# Designing a minibinder against a VapC toxin

A cysteine sits on one of the target's helices, with a histidine on one side and a leucine on the other. The target is a cyanobacterial VapC family toxin from a type II toxin-antitoxin system, and its partner here is a 72-residue minibinder. All structures and binding effects are computed, not measured, and may be mistaken.

Target: MSDKVFIDTLFLVALINKQDRYHQKALELADRTENCTYFCTNIILFEVGNALSKNYREQAIQLIHCLLGSDRVEMVNLTPELFDRAVNFYRQHQDKEWGLVDCLSFVVMRQYQIDRALTFDKHFTQAGFQAWMR

Starting binder: MRRRSFRRRYERAQEDIEEEIEEAIREGASEEEIRFLELMLDNPGLLMLFLLLRGIEMSREEFREEIRRIAR

Predicted complex (target, then binder):
Amino acid sequence: MSDKVFIDTLFLVALINKQDRYHQKALELADRTENCTYFCTNIILFEVGNALSKNYREQAIQLIHCLLGSDRVEMVNLTPELFDRAVNFYRQHQDKEWGLVDCLSFVVMRQYQIDRALTFDKHFTQAGFQAWMR
Amino acid sequence: MRRRSFRRRYERAQEDIEEEIEEAIREGASEEEIRFLELMLDNPGLLMLFLLLRGIEMSREEFREEIRRIAR
């Protein structure tokens, strides 16, 4: 059984920005997940590109190409059906502060039976997943 | 054992990156290849991810070839 792990925006940003308080933790987790199959969504790539656009644009370009070009990364692309499921999940949790991108991530994680995420975002823990950067 | 090998390869690559840049310049590497190497010099996370996702047991020459492929 291969270990499956979900890549969140916060992990990727922490990897690139040496001043991020989670930079060292991100490096450790990349090392420790050496044999895992990584899952990501193309919407997370948009978030990463936006977050890094002012100070790390070249790094974002290379990061995106690296993820898209690897057989170790299963990129889940948004479809109208997946979008509708994410919006529906978002509507169903009005008492939570979960953003729509988080809800998309949770829908994908459940669909592919992924329990672990590379993130420090407490929303993943609230949704019942393991946030490995905490 | 392979986990320990990857960590040592990453650390070695991190230590050697300046020499890799100098050698690439001497060999007439493209500006894009040199810029990519310089990005890795300044970005430990990018180097780590590249090694992790593209090849854990690459030789020095294989590493250079993969960078050329990406820099295209």
């Amino acid at each position: 059984m291969s270990d499956k792990v979900f890549i969140d925006t916060l992990f990727l940003v922490a990897l690139i920005n040496k001043q991020d308080r989670y930079h060292q933790k991100a490096l450790e987790l990349a090392d420790r997940t050496e044999n895992c199959t990584y899952f990501c969504t193309n919407i997370i790539l948009f978030e990463v590109g936006n977050a890094l656009s002012k100070n790390y644009r070249e790094q974002a370009i290379q990061l995106i190409h690296c993820l898209l070009g690897s057989d170790r990364v299963e990129m889940v692309n948004l479809t109208p059906e997946l979008f509708d499921r994410a919006v529906n999940f978002y509507r169903q949790h009005q008492d939570k502060e979960w953003g729509l991108v988080d809800c998309l991530s949770f829908v994908v994680m459940r669909q592919y039976q992924i329990d672990r995420a590379l993130t420090f975002d407490k929303h993943f823990t609230q949704a019942g997943f393991q946030a490995w950067m905490r | 054992m392979r986990r320990r090998s990857f960590r040592r390869r990453y650390e070695r690559a991190q230590e050697d990156i300046e020499e890799e840049i100098e050698e690439a310049i001497r060999e007439g590497a493209s500006e894009e290849e040199i810029r990519f190497l310089e990005l890795m010099l300044d970005n430990p996370g990018l180097l780590m991810l590249f090694l992790l996702l593209r090849g854990i047991e690459m030789s020095r020459e294989e590493f250079r070839e993969e960078i050329r492929r990406i820099a295209r």

Each trial makes replacements in the incumbent, the best binder so far.

## Helix 3 and its flanking loops

Is Ile56→Phe expected to increase affinity for the target? Prediction: yes, an increase is expected, and this becomes the incumbent. The binder's loop isoleucine has no lasting contact, and phenylalanine only grazes target Glu34. Meanwhile, the salt bridge to target Asp31 passes from binder Arg7 to Arg9, so the benefit may be indirect.

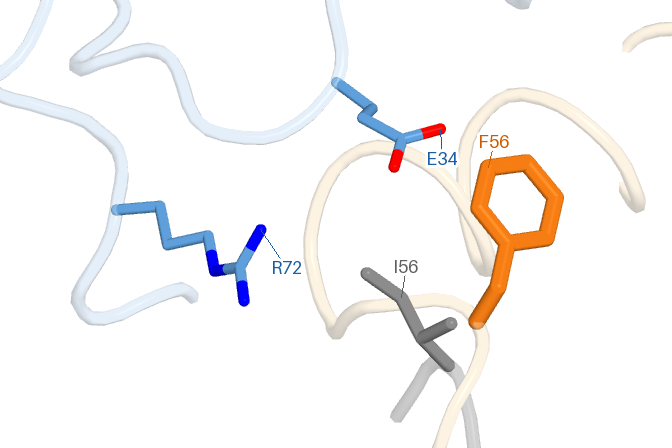
Ile56→Phe near target Glu34 and Arg72, with the old side chain gray, the new one orange and target residues blue. The close-ups each come from a single predicted structure, whose polar contacts are dashed; the description keeps to bonds found in a majority of the models.

Can Asn43→His/Leu52→Phe out-bind the incumbent in the model? Prediction: no, it falls far short. Binder Asn43 normally hydrogen-bonds to the backbone of target Ile16, while Leu52 nestles against target Ala30, Thr33 and Tyr38. The variant has no reliable placement, and either ring could be responsible.

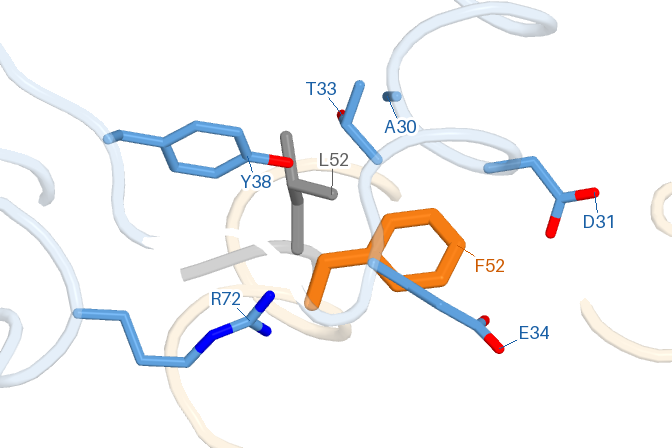
Leu52→Phe with target Ala30, Thr33 and Tyr38.

## The helices around the cysteine

Does Arg69→Gln/Ile70→Met weaken or strengthen modelled binding? Prediction: it weakens it. Glutamine loses the arginine's hydrogen bond to the backbone of target Gly69. Methionine still rests against target His65 and Cys66 but drops the isoleucine's backbone hydrogen bond to His65. Either loss could matter.

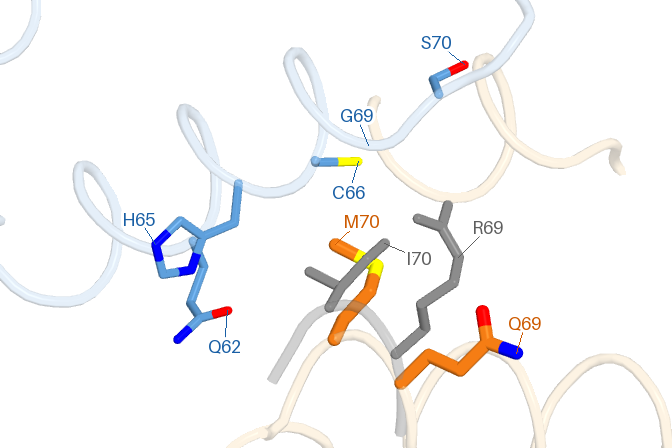
Arg69→Gln/Ile70→Met with target His65, Cys66 and Gly69.

Were the binder to carry Asp42→Pro/Arg54→Val, how would it fare? Prediction: likely worse than the incumbent. Proline keeps the backbone hydrogen bond from helix 2 to target Lys18. Valine, on helix 3, cannot reproduce the arginine's hydrogen bond to the backbone of target Gly69 and merely brushes target Arg72. Salt bridges to target Asp31 and Glu58 also shift or vanish, leaving the cause open.

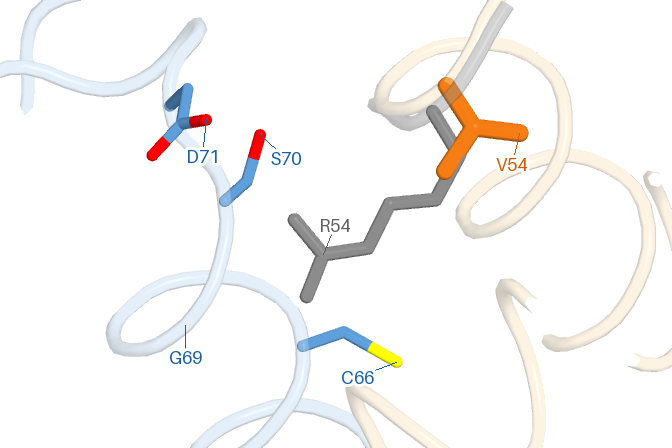
Arg54→Val with target Cys66, Gly69 and Ser70.

Is Leu46→Tyr expected to raise affinity? Prediction: no, a large decrease is expected. This helix 3 leucine fits among target Ile16, Gln59, Gln62 and Leu63, and with tyrosine no convincing complex forms. The space probably cannot accommodate a longer, rigid side chain with a polar tip.

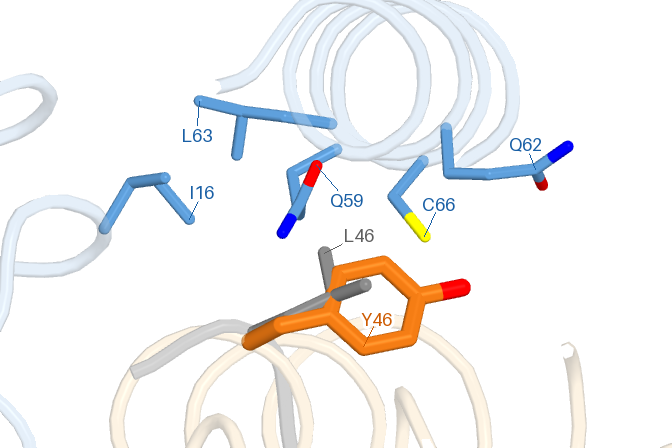
Leu46→Tyr among target Ile16, Gln59, Gln62 and Leu63.

Can Ile70→Val outdo the incumbent's computed binding? Prediction: no, it ties, and isoleucine stays. Valine preserves the packing against target His65 and Cys66 and the backbone hydrogen bond to His65, suggesting that isoleucine's extra carbon adds little.

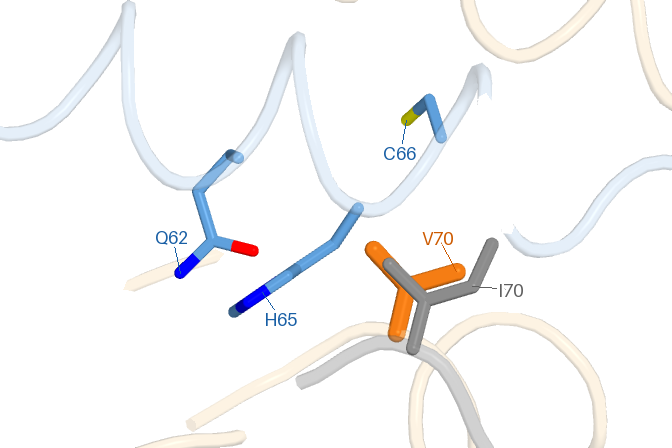
Ile70→Val beside target His65 and Cys66.

Does Met48→Trp/Arg69→Ser weaken or strengthen predicted binding? Prediction: it weakens it greatly. On helix 3, methionine touches target Ala30, whereas the bulkier tryptophan leans on target Leu27. Serine gives up the hydrogen bond to target Gly69, and binder Arg9 loses its salt bridge with target Asp31. Neither replacement can be blamed alone.

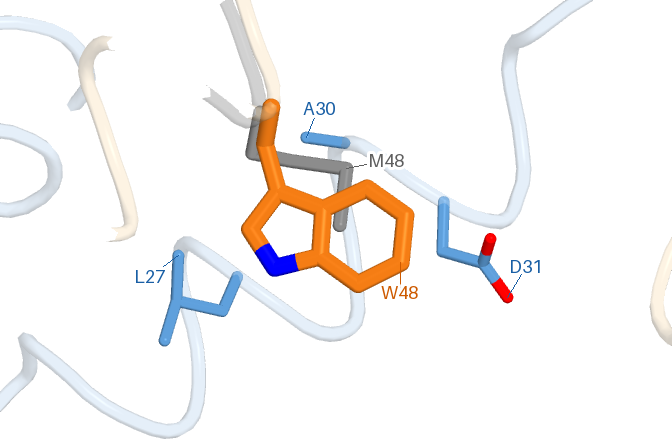
Met48→Trp with target Leu27, Ala30 and Asp31.

With Arg54→Tyr/Glu65→Arg, how would the binder fare? Prediction: likely far better, making this the new incumbent. Binder Arg54 offered a hydrogen bond to target Gly69. Tyrosine lies across target Cys66, Gly69 and Ser70 and hydrogen-bonds to the backbone of Cys66 and Ser70. Glycine's lack of a side chain plausibly leaves room for the flat ring. Binder position 65 makes no persistent contact either way, but its charge reversal may still contribute.

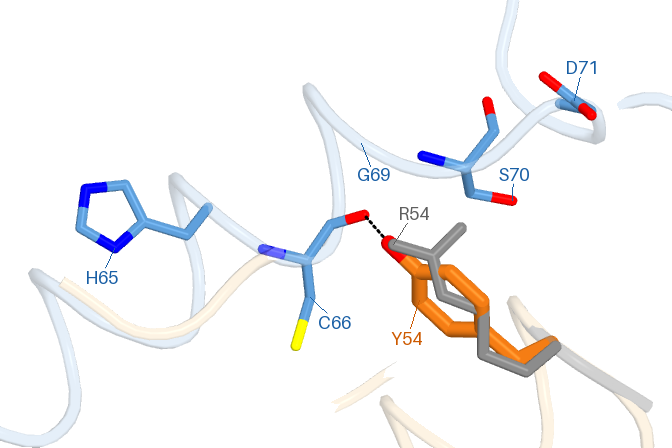
Arg54→Tyr with target Cys66, Gly69 and Ser70.

## The hydrophobic center and its polar rim

Is Asn43→Phe/Arg69→Gln expected to increase affinity? Prediction: no, a decrease is expected. Phenylalanine touches target Lys18, Tyr56 and Gln59 but sacrifices the asparagine's hydrogen bond to target Ile16. Glutamine again loses the bond to target Gly69. The added packing apparently fails to compensate for these losses.

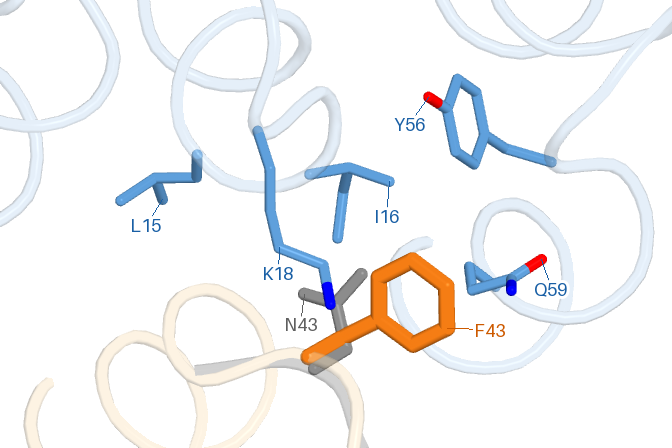
Asn43→Phe with target Ile16, Lys18, Tyr56 and Gln59.

Can Arg9→His/Leu53→Gln out-bind the incumbent in the model? Prediction: no, it falls far behind. Binder Arg9 pairs with target Asp31, and Leu53 sits among target Tyr38, Cys66, Leu67 and Val73. The variant finds no dependable binding position. Histidine is shorter and mostly uncharged, and glutamine brings an amide into greasy surroundings, so both are plausible causes.

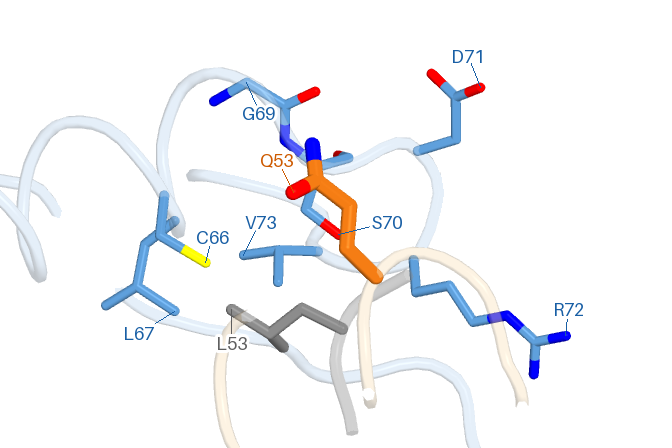
Leu53→Gln with target Cys66, Leu67, Ser70 and Val73.

Does Arg35→Ala/Leu52→Tyr weaken or strengthen computed binding? Prediction: it weakens it sharply. Alanine removes the salt bridge from helix 2 to target Glu58. Tyrosine keeps target Ala30 and gains a hydrogen bond to Asp31, but abandons the leucine's packing with Phe11, Thr33 and Tyr38. A ring may fit poorly here, although both aromatic replacements at this position come with a second change.

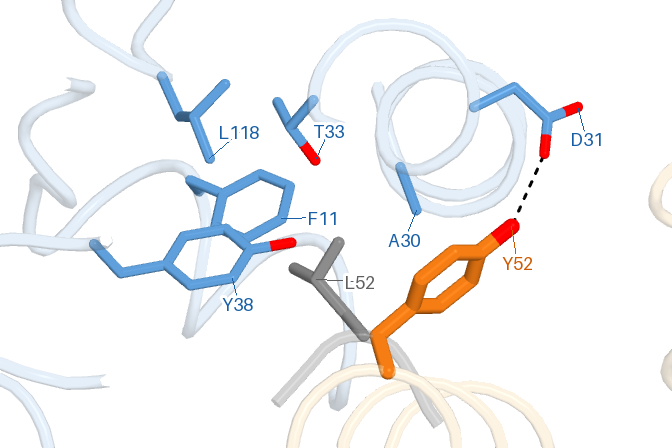
Leu52→Tyr with target Phe11, Ala30, Asp31, Thr33 and Tyr38.

## Helix 4 and the amino-terminal loop

Were the present incumbent to carry Ile70→Val, how would it fare? Prediction: likely on par, so it is not kept. Isoleucine now touches target Cys66, and valine reaches His65 as well, while binder Phe50 loses contact with Cys66. The exchange seems to be even.

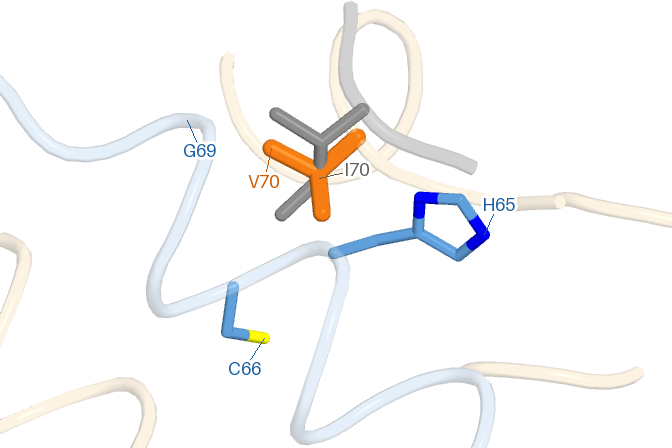
Ile70→Val with target His65, Cys66 and Gly69.

Is Phe6→His/Ile70→Val expected to improve affinity? Prediction: yes, an increase is expected, and both replacements enter the incumbent. Valine behaves as in the previous trial, where it tied alone, which points to histidine or the combination. Yet histidine gives up the phenylalanine's packing against target Leu27 and Asp31 and makes no stable contact of its own. The contacts leave this gain unexplained.

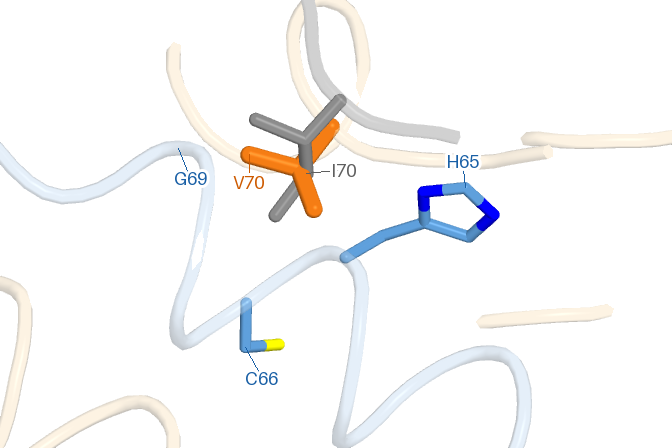
Ile70→Val beside target His65 and Cys66.

## Helices 1 to 3 along the target's face

Can Arg35→Lys/Leu53→Tyr beat the incumbent's modelled binding? Prediction: no, it falls far short. Lysine retains the positive charge but loses the salt bridge to target Glu58. Tyrosine leaves the leucine's place against target Tyr38, Leu67 and Val73 to lie along Cys66, Gly69 and Ser70. The whole binder shifts, perhaps because the ring is too large, though lysine may share responsibility.

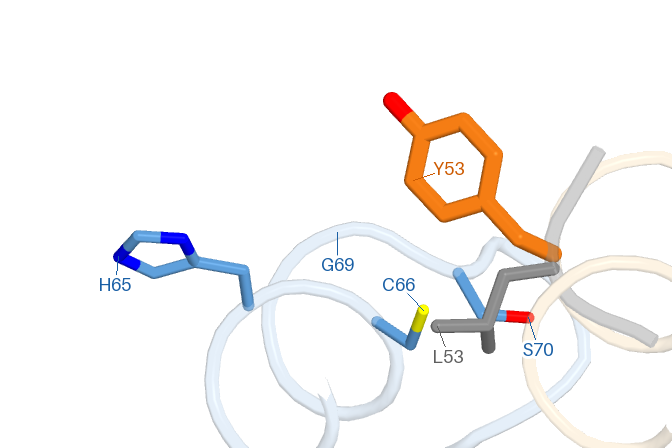
Leu53→Tyr with target Cys66, Gly69 and Ser70, the old binder superimposed on the new pose.

Does Ile25→Arg/Phe36→Leu weaken or strengthen predicted binding? Prediction: neither, it holds steady, and the incumbent stays. Binder position 25, on helix 1, has no regular target contact before or after. On helix 2, leucine keeps the phenylalanine's contact with target Gln62 but not Cys66, a loss that seems tolerable.

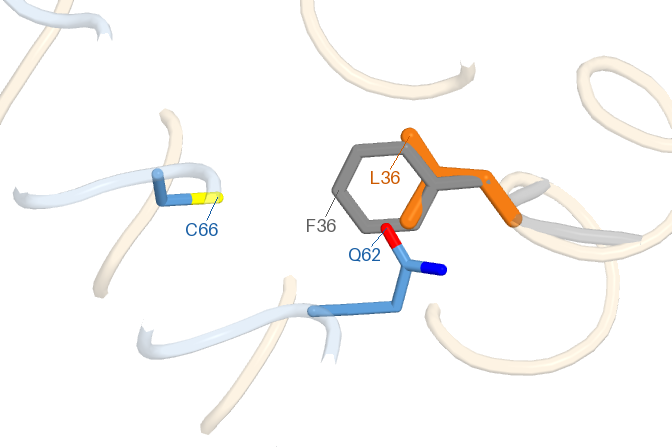
Phe36→Leu with target Gln62 and Cys66.

How would a binder carrying Arg9→Tyr/Phe56→Ile fare? Prediction: likely worse than the incumbent. Tyrosine loses the arginine's salt bridge and hydrogen bonds with target Asp31. Isoleucine gives up the phenylalanine's light touch on target Ala30, Asp31 and Thr33, undoing the first trial's replacement. Both may contribute.

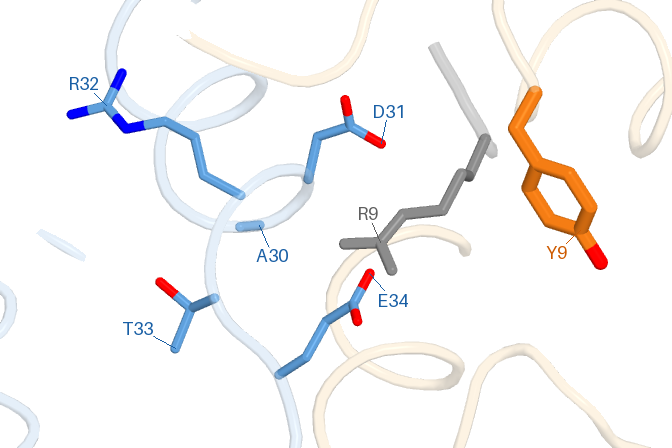
Arg9→Tyr with target Ala30, Asp31 and Thr33.

## What the target wants

The best design carries Phe6→His/Arg54→Tyr/Ile56→Phe/Glu65→Arg/Ile70→Val and is predicted to bind far better than the starting binder, with a confidently modelled interface.

Final binder: MRRRSHRRRYERAQEDIEEEIEEAIREGASEEEIRFLELMLDNPGLLMLFLLLYGFEMSREEFRREIRRVAR

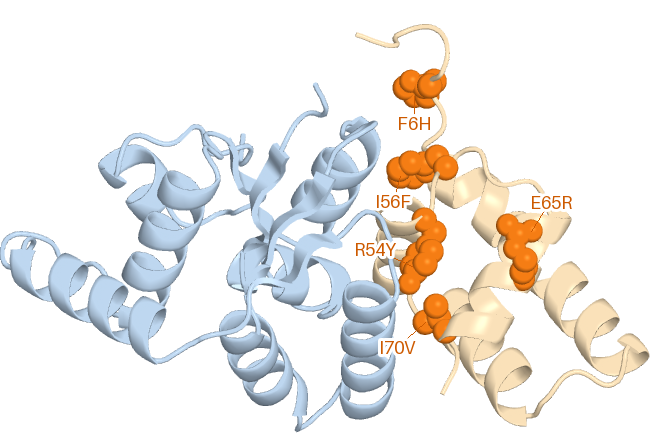
The final complex, with the target pale blue, the binder pale orange and side chains that differ from the start as orange spheres.

The predictions favor a center of leucines and methionine on binder helix 3. Leu46 meets target Ile16, Met48 meets Leu27 and Ala30, Leu49 meets Leu12, Leu15 and Leu63, Leu52 meets Phe11 and Tyr38, and Leu53 meets Leu67 and Val73. They disfavor bulky rings at binder positions 46, 48, 52 and 53, and glutamine at 53, although only Leu46→Tyr is tested alone.

Rings appear better suited to the edges: binder Tyr54 over target Cys66, Gly69 and Ser70, and Phe56 in the adjoining loop. Either isoleucine or valine serves at binder position 70, and the favored His6 needs no lasting target contact.

Around the rim, the predictions favor keeping binder Arg9 for target Asp31, Arg35 for Glu58, Asn43 for the Ile16 backbone and Arg69 for the Gly69 backbone. Every variant replacing one of these has weaker predicted binding, though always alongside another replacement.